# Fitting a nanobody to the loops of an MGS-like domain

A site made mostly of loops poses a mixed chemical problem. Nonpolar side chains lie beside charges and exposed backbone, so a binder must cover the greasy parts while offering partners to the polar groups it takes out of water. Our target, an MGS-like domain-containing protein from a Candidatus Rokubacteria bacterium, presents such a site, and our binder is a 114-residue nanobody. All structures and outcomes here come from computation, and real binding may differ.

Target sequence: MLDGEEFEHHRWRVGVLAHVGRRRDLVEFLRGNRARVAGWSLVATEETAAVLRAEAGLKTAAVLPDAGPEDRQLRERLVAGEIDALIVLLAPPLRPGGGPDVMPLLHAADIHNIPVATNLATAYCLVMGLAPTDAAACARG

Starting binder: QVQLVESGGGLVQAEGSLRLSCLVSGDVSGVIWMGWYRQAPGKQREFVARIDSDGSTLYADSVRGRFTISKDNSKKTLYLQMGSLQPEDTAVYYCRLRSTGPYWGQGTQVTVSS

Predicted complex (target, then binder):
């Protein structure tokens, strides 16, 4: 295993998940913040990664294999310490039987004290707080 | 910037004890939490223990009751006291620090022989 990414040049490993109908919001958000997020190691499904490459010009460092529900795969990586933050854009609330049930993922993030954005306003705070410039955390003066 | 250096690993007999240390160089005033993870050969990395800035702790079920995480702010050092060690605890142990950056140490090897 090469230690370069964990040694000298830490990169934020950010898991991203968008329910159907929210993918455009995710893509536009990341595109608009490209300067700050280009150095992140994004973790996403191949479907999401392809859209991010095509429409936001972002390369993903890790692709979740098509081997199970996306939210479960993100949860497993989070518990293993492989996720530093989450952006999870949900479909309209309270759709029983719709999209992935993300509550176990959100619970794991809480237990492991990992920041989570479930909306774009909070995602912006993550972008500002995880940026390499240290001093620009979510300050709202 | 922050750097983490683990030490205290080694070879120990089953049922033995070790204390791991993680020395932090740099500013720790912005630390939210610190923790230990481990990775055995051919296996996924797994969570071991975390201590928050307020002193509260969390342990993986596999180590609860056997391991104790603690810190000494005057020495900028995180500790993991490992007791009742078993061969399945054999792994490289990594220190992790959460602040404004995602900091990891380079790891220290623990080998538990039967």
């Amino acid at each position: 295993m090469l230690d370069g990414e964990e040694f000298e040049h830490h990169r934020w490993r950010v898991g991203v998940l968008a329910h159907v109908g929210r993918r455009r919001d995710l893509v536009e958000f990341l595109r608009g913040n490209r300067a700050r997020v280009a150095g992140w190691s994004l973790v996403a499904t191949e479907e999401t990664a392809a859209v991010l490459r095509a429409e936001a010009g972002l390369k993903t460092a890790a692709v979740l294999p098509d081997a199970g529900p996306e939210d479960r795969q993100l949860r497993e990586r989070l518990v293993a310490g492989e996720i530093d933050a989450l952006i999870v854009l949900l479909a309209p609330p309270l759709r029983p039987g719709g999209g992935p049930d993300v509550m176990p993922l959100l619970h794991a993030a809480d237990i492991h004290n990992i920041p989570v954005a479930t909306n774009l306003a909070t995602a912006y705070c993550l972008v500002m707080g995880l940026a390499p410039t240290d001093a620009a955390a979510c300050a709202r003066g | 910037q922050v750097q983490l250096v683990e030490s205290g690993g080694g070879l120990v007999q089953a049922e033995g004890s070790l204390r791991l240390s993680c020395l932090v160089s740099g500013d720790v005033s912005g630390v939210i939490w610190m923790g230990w993870y481990r990775q055995a050969p051919g296996k996924q990395r797994e969570f071991v223990a975390r201590i928050d800035s307020d002193g509260s702790t969390l342990y993986a079920d596999s180590v609860r009751g056997r391991f104790t995480i603690s810190k000494d702010n005057s020495k900028k050092t995180l500790y993991l006291q490992m007791g009742s060690l078993q061969p399945e605890d054999t792994a490289v142990y990594y220190c992790r620090l959460r602040s404004t950056g995602p900091y990891w140490g380079q790891g220290t090897q623990v080998t538990v022989s039967s």

Numbering is sequential along each chain, with no antibody scheme. Each design makes replacements in the parent sequence, meaning the best binder so far.

At the outset, binder Trp33 in CDR1 and Arg50 in CDR2 hydrogen-bond to the backbone of target Asn113 and Ile111, respectively. In CDR3, Arg96 forms a salt bridge with target Asp84, and Pro102 lies against target His10, Arg11 and Trp12.

## CDR2 and the first half of CDR3

Relative to the parent sequence, Asp52 to Glu with Arg98 to Tyr is predicted to favor complex formation. In CDR2, Asp52 only grazes target Asn113, whereas Glu, one methylene longer, hydrogen-bonds to it. In CDR3, Tyr98 retains arginine's packing on target Trp12 and Pro115 and its hydrogen bond to the Asp84 backbone, and adds packing on Asp84 and Ile114. A ring plausibly suits these largely nonpolar surroundings, though either replacement could account for the gain. Both are carried forward.

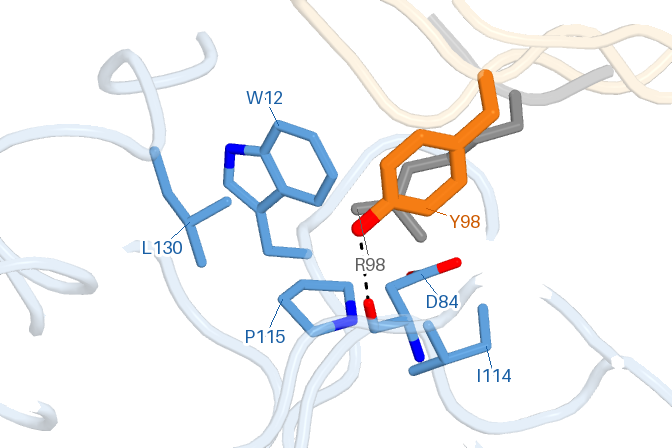
Arg98 to Tyr beside target Trp12, Asp84, Ile114 and Pro115, with the old side chain gray, the new one orange and target residues blue. The close-ups each come from a single predicted structure, whose polar contacts are dashed; some don't hold up in repeat predictions, and the text doesn't count them.

Incorporating Glu52 to Tyr and Thr100 to Ser is expected to reduce affinity sharply. Glu52 hydrogen-bonds to target Asn113, while Thr100 in CDR3 only brushes target Trp12 and Ala131. The design has no reliable modelled pose, so its new contacts are unknown. A bulky ring may fit poorly where a flexible carboxylate serves. The parent sequence stays.

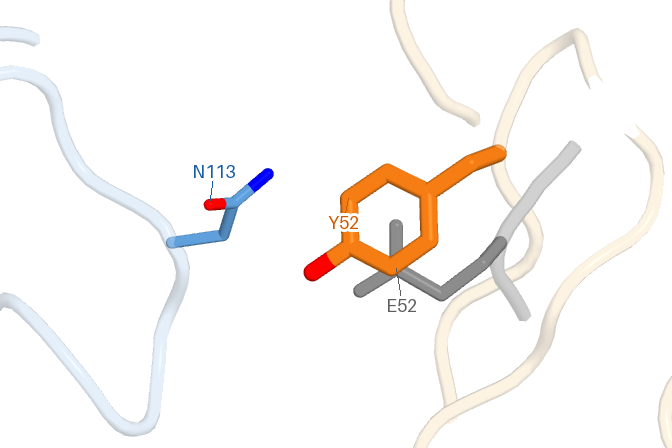
Glu52 to Tyr near target Asn113.

With Arg50 to Leu and Thr100 to Ile, the binder is predicted to bind far more loosely. No dependable pose emerges. Leucine's side chain cannot donate the hydrogen bond that Arg50 makes to the target Ile111 backbone, and isoleucine removes the hydroxyl of Thr100. Either could matter, and neither is kept.

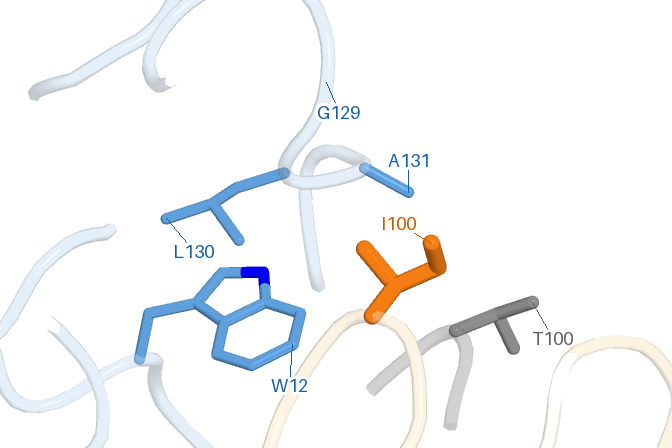
Thr100 to Ile, laid onto the parent's pose, near target Trp12, Leu130 and Ala131.

Tyr98 to Ala with Thr100 to Ser strongly disfavors the modelled complex. The binder finds no convincing placement. Alanine is probably too small to span target Trp12, Ile114 and Pro115 as tyrosine does, although the accompanying serine prevents a clean assignment. The parent sequence is unchanged.

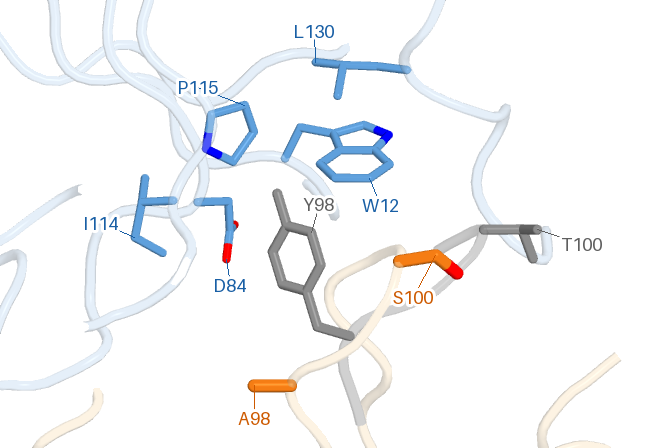
Tyr98 to Ala and Thr100 to Ser, with target Trp12, Asp84, Ile114 and Pro115.

Combining Arg50 to Met with Tyr98 to Gln should, by prediction, greatly reduce affinity. Again the pose is unresolved. Methionine is long like arginine but lacks its donors for the target Ile111 backbone, and glutamine offers a polar amide where a ring covers target Trp12 and Pro115. Both are set aside.

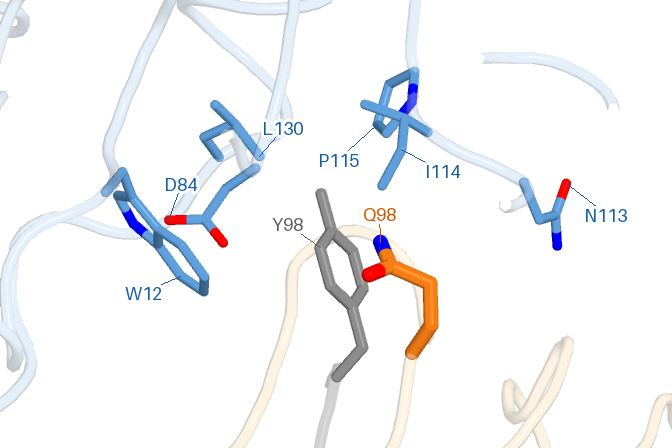
Tyr98 to Gln among target Trp12, Asp84, Ile114 and Pro115.

## The tip of CDR3

For Ser99 to Thr with Gly101 to Asp, the prediction is much looser binding. Both original residues make only glancing contact with target Trp12, so lost contacts do not explain why no trustworthy pose forms. Added branching or a new charge might disturb the loop. The parent sequence stands.

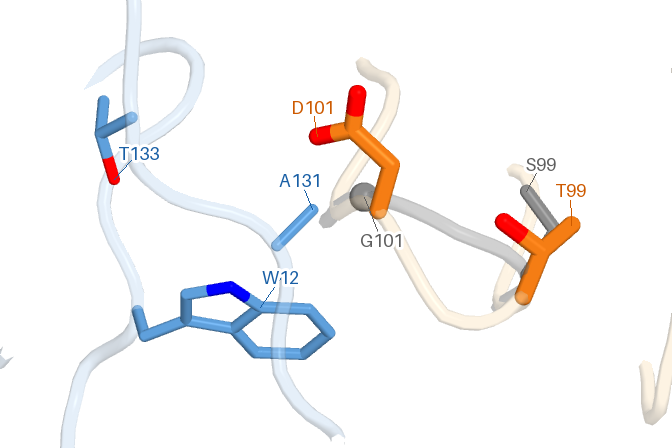
Ser99 to Thr and Gly101 to Asp near target Trp12, Ala131 and Thr133.

Compared with the parent sequence, Leu58 to Gly with Gly101 to Phe is predicted to disfavor complex formation. Phe101 does gain packing on target His10 and Thr133, but position 58 in CDR2 loses its faint touch on target Ile111. Those contacts alone do not explain the decline; glycine may loosen CDR2 enough to mask any benefit from the ring. This design is dropped.

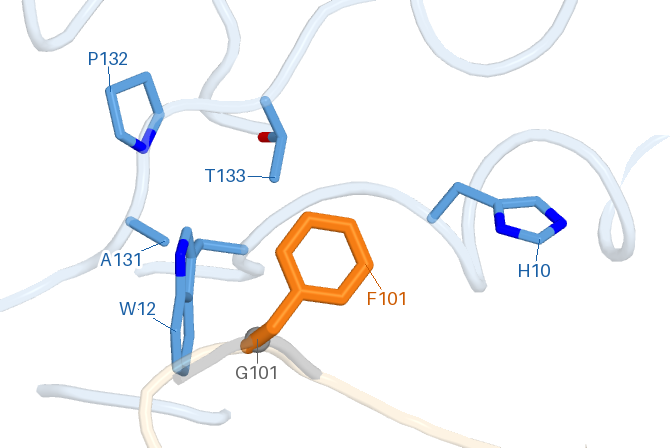
Gly101 to Phe beside target His10, Trp12 and Thr133.

Introducing Ser99 to Ala and Gly101 to Trp is expected to boost affinity. Ala99, like serine, hardly meets target Trp12. Trp101, however, goes well beyond glycine's light touch, packing against target His10, Arg11 and Trp12 in one loop and Ala131, Pro132, Thr133 and Asp134 across from it. Binder Tyr103 gains a hydrogen bond to target Asp134, while Pro102 leaves target Arg11. The broad indole bridging two target segments is the likelier cause, though it is not tested alone. This design becomes the parent sequence.

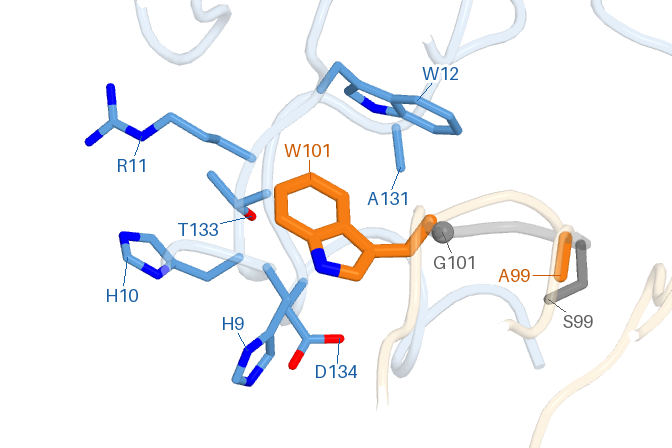
Gly101 to Trp and Ser99 to Ala, with target His10, Arg11, Trp12, Ala131, Thr133 and Asp134.

## CDR3 and the target's aspartates

With Arg96 to Lys and Tyr103 to Met, modelled binding is far looser. Lys96 keeps the salt bridge to target Asp84, but trades packing on target Gly81 and a hydrogen bond to the Ile83 backbone for a bond to the Gly81 backbone. Met103 loses the target Asp134 bond and only skims His9 and His10. The pose shifts: binder Pro102 gains target Asp84, but Tyr98 leaves target Ile114 and Trp101 leaves target His10 and Arg11. Preserving a charge is apparently not enough here, and the parent sequence is retained.

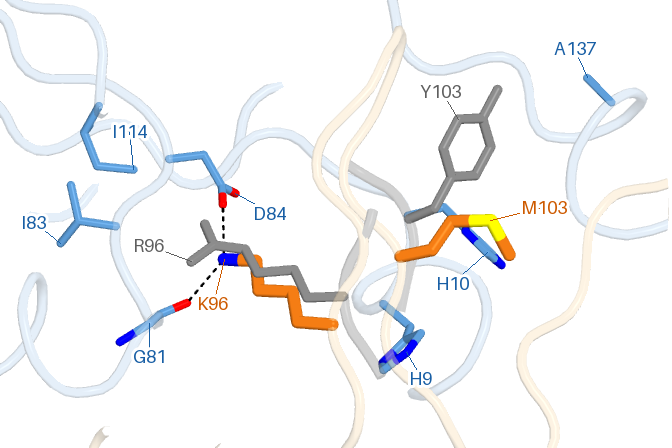
Arg96 to Lys and Tyr103 to Met, with target His9, His10, Gly81, Ile83 and Asp84.

Ser29 to Arg with Tyr103 to Phe appears to disfavor the predicted complex. Position 29 in CDR1 has no lasting target contact with either residue. Phe103 lacks the hydroxyl that can bond to target Asp134 and makes no stable contact itself. The binder shifts, and Trp101 loses target Arg11 and Asp134, suggesting that Tyr103 helps seat the tryptophan. Neither replacement is kept.

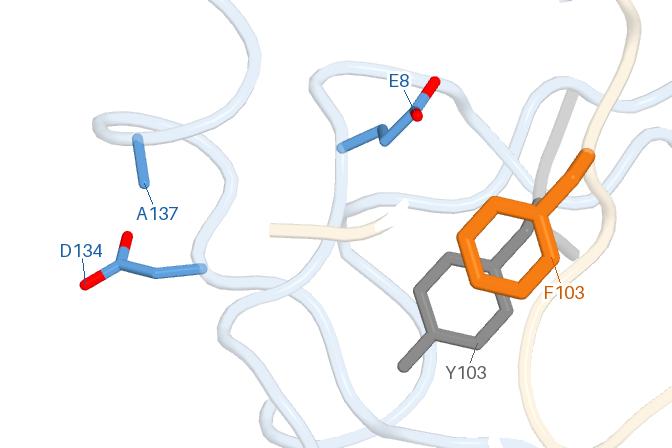
Tyr103 to Phe near target Asp134 and Ala137.

Incorporating Ser29 to Ala and Tyr98 to Arg is predicted to cut affinity severely. No credible pose remains. Ser29 has no persistent target contact, so suspicion falls on losing the ring against target Trp12, Ile114 and Pro115. Yet the starting binder docks with Arg98, so its effect may depend on the surrounding sequence. The parent sequence stays.

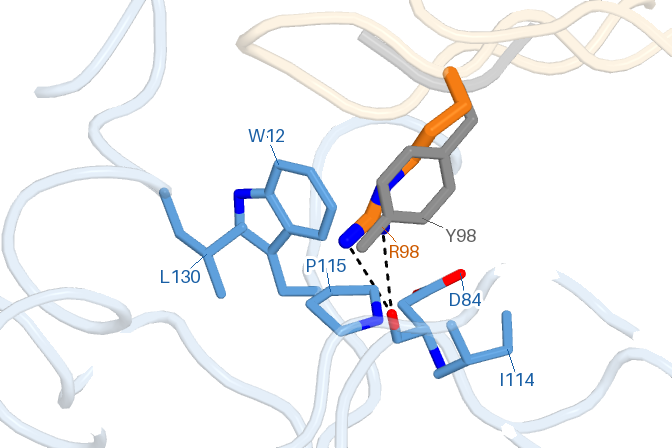
Tyr98 to Arg beside target Trp12, Asp84, Ile114 and Pro115.

For Glu52 to Phe with Pro102 to Val, expected binding is much looser. The model cannot settle on a placement. Phenylalanine cannot reproduce the hydrogen bond to target Asn113, and valine removes a rigid proline that rests on target Trp12 and may shape CDR3. The pair is discarded.

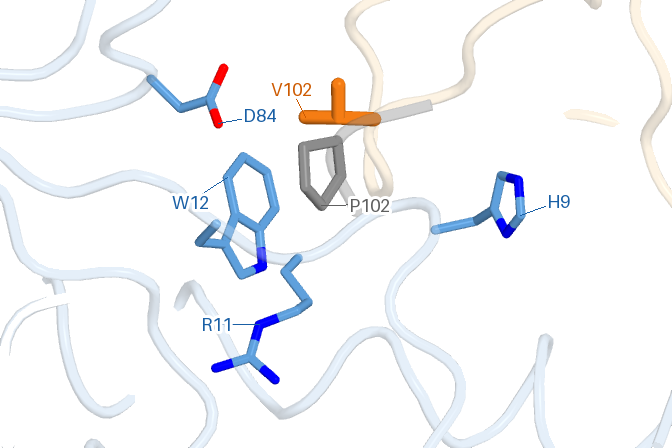
Pro102 to Val near target His9, Arg11, Trp12 and Asp84.

Against the parent sequence, Arg96 to Tyr with Thr100 to Val heavily disfavors the computed complex. There is no reliable pose to inspect. Tyrosine cannot form the salt bridge to target Asp84. Thr100 by now has a backbone-to-backbone hydrogen bond with target Ala131, which valine could in principle keep, so the lost charge is the simpler explanation. Neither replacement goes forward.

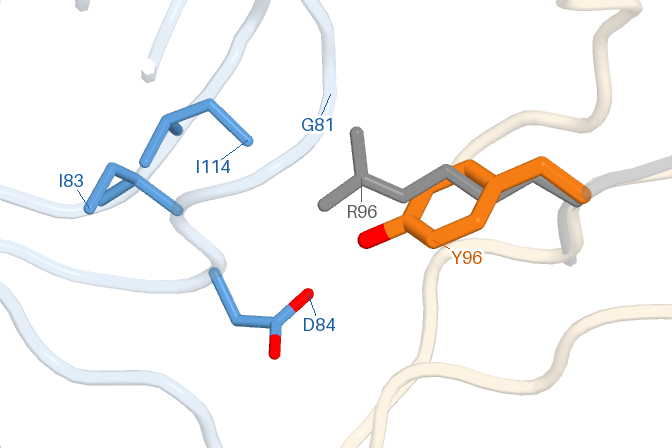
Arg96 to Tyr, laid onto the parent's pose, near target Gly81, Ile83 and Asp84.

Pairing Arg96 to Tyr with Tyr98 to Asp is expected to lower affinity greatly. This design also lacks a dependable pose. It removes the positive partner of target Asp84 and swaps the ring packed against that residue for another negative charge, so repulsion is plausible. The parent sequence holds.

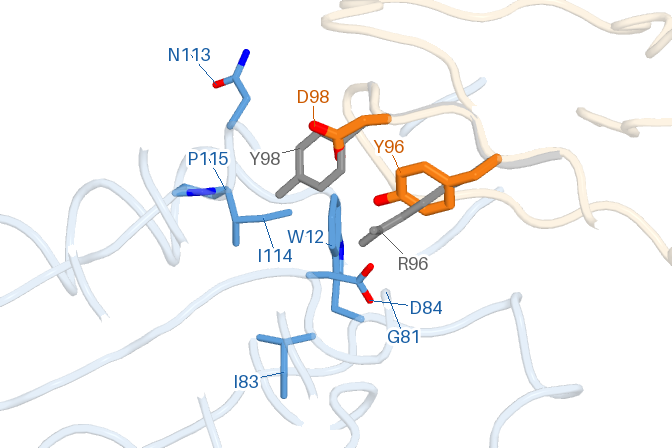
Arg96 to Tyr and Tyr98 to Asp, laid onto the parent's pose, with target Trp12, Gly81, Asp84 and Pro115.

## CDR1 and the second half of CDR3

With Ser29 to Lys and Tyr103 to Asn, the binder is predicted to hold the target far more loosely. Lys29, like serine, has no steady partner. Asn103 can hydrogen-bond but is presumably too short to reach target Asp134, and it merely brushes target His10. Binder Trp101 also loses target Arg11, Pro132 and Asp134, again hinting that Tyr103 supports it. Both replacements are dropped.

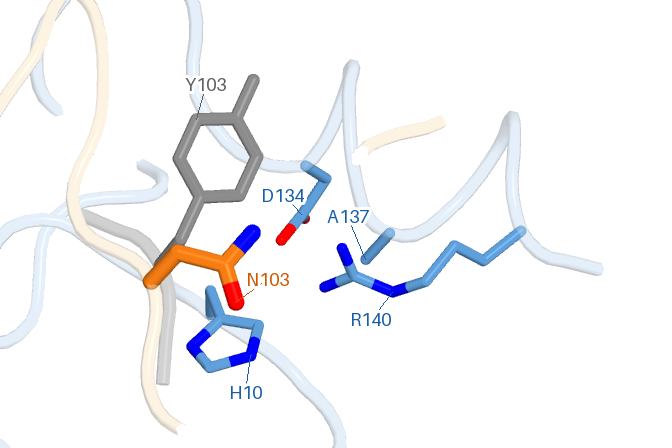
Tyr103 to Asn near target His10, Asp134 and Ala137.

Trp33 to Tyr with Trp101 to Gly strongly disfavors complex formation in the model. Tyr33 preserves the packing and backbone hydrogen bond at target Asn113, whereas Gly101 gives up the indole's broad contact for a graze of target Trp12. The pose shifts, and although binder Pro102 picks up target His10, Arg96 loses target Gly81 and Ile83, and Tyr98 loses target Ile114. This points toward Trp101 as an anchor, without clearing Tyr33. The parent sequence remains.

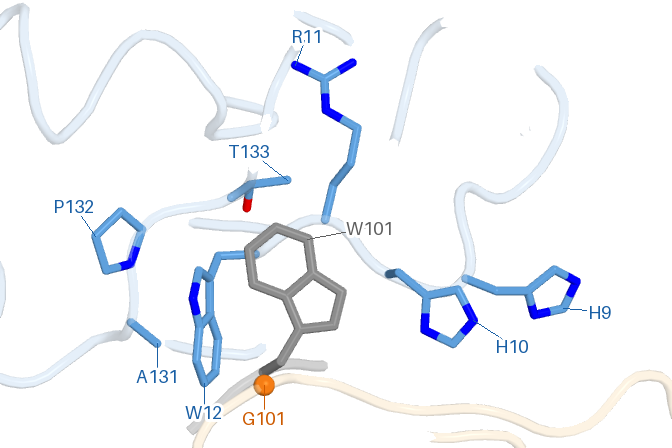
Trp101 to Gly, with target His10, Arg11, Trp12, Ala131, Pro132 and Thr133.

Incorporating Thr100 to Met and Pro102 to Trp is predicted to reduce affinity steeply. No convincing pose forms. The original residues flank Trp101, with Thr100 bonded to the target Ala131 backbone and Pro102 resting on target Trp12. Larger side chains may crowd or reshape this turn, and neither is kept.

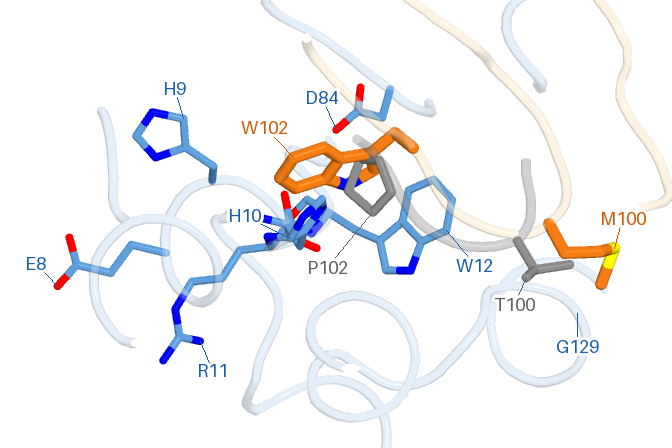
Thr100 to Met and Pro102 to Trp near target His10, Arg11, Trp12 and Asp84.

## The whole interface

The best design carries Asp52 to Glu, Arg98 to Tyr, Ser99 to Ala and Gly101 to Trp. Its predicted binding is far better than the starting binder's, although the modelled interface is only moderately certain.

Final binder: QVQLVESGGGLVQAEGSLRLSCLVSGDVSGVIWMGWYRQAPGKQREFVARIESDGSTLYADSVRGRFTISKDNSKKTLYLQMGSLQPEDTAVYYCRLYATWPYWGQGTQVTVSS

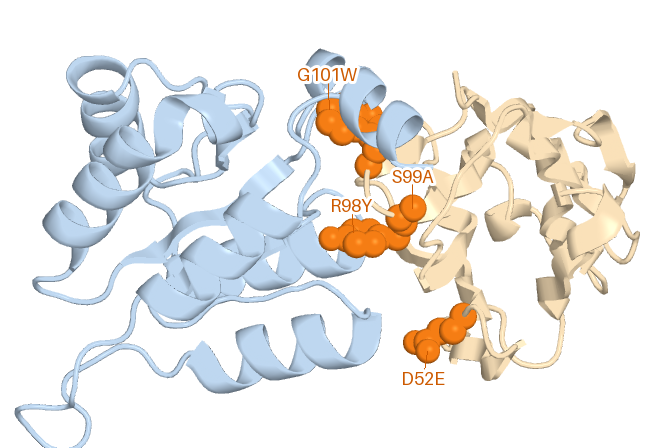
The final complex, with the target pale blue, the binder pale orange and the side chains that differ from the start as orange spheres.

The predictions favor a binder whose CDR3 combines broad rings with well-placed polar groups. Tyr98 covers target Trp12, Ile114 and Pro115, and Trp101 bridges the target's His10 and Ala131 loops. Arg96 supplies a positive partner for target Asp84, while Tyr103 offers a long-reaching hydroxyl to target Asp134.

Around target Ile111 and Asn113, the favored binder keeps side chains that can hydrogen-bond: Trp33, Arg50 and Glu52. Its framework adds packing, with Tyr37 on target Ala80 and Gly81, Gln44 on Ala80, Phe47 on His112, and Trp104 on His9 and Gly81.

Because replacements come in pairs, each position's role remains an inference. With that caution, the predictions argue against nonpolar residues at binder position 50, rings at 52, small or strongly polar residues at 98, and glycine or aspartate at 101. They also discourage replacing Arg96 or Tyr103, even conservatively, or disturbing Thr100 and Pro102 on either side of the tryptophan.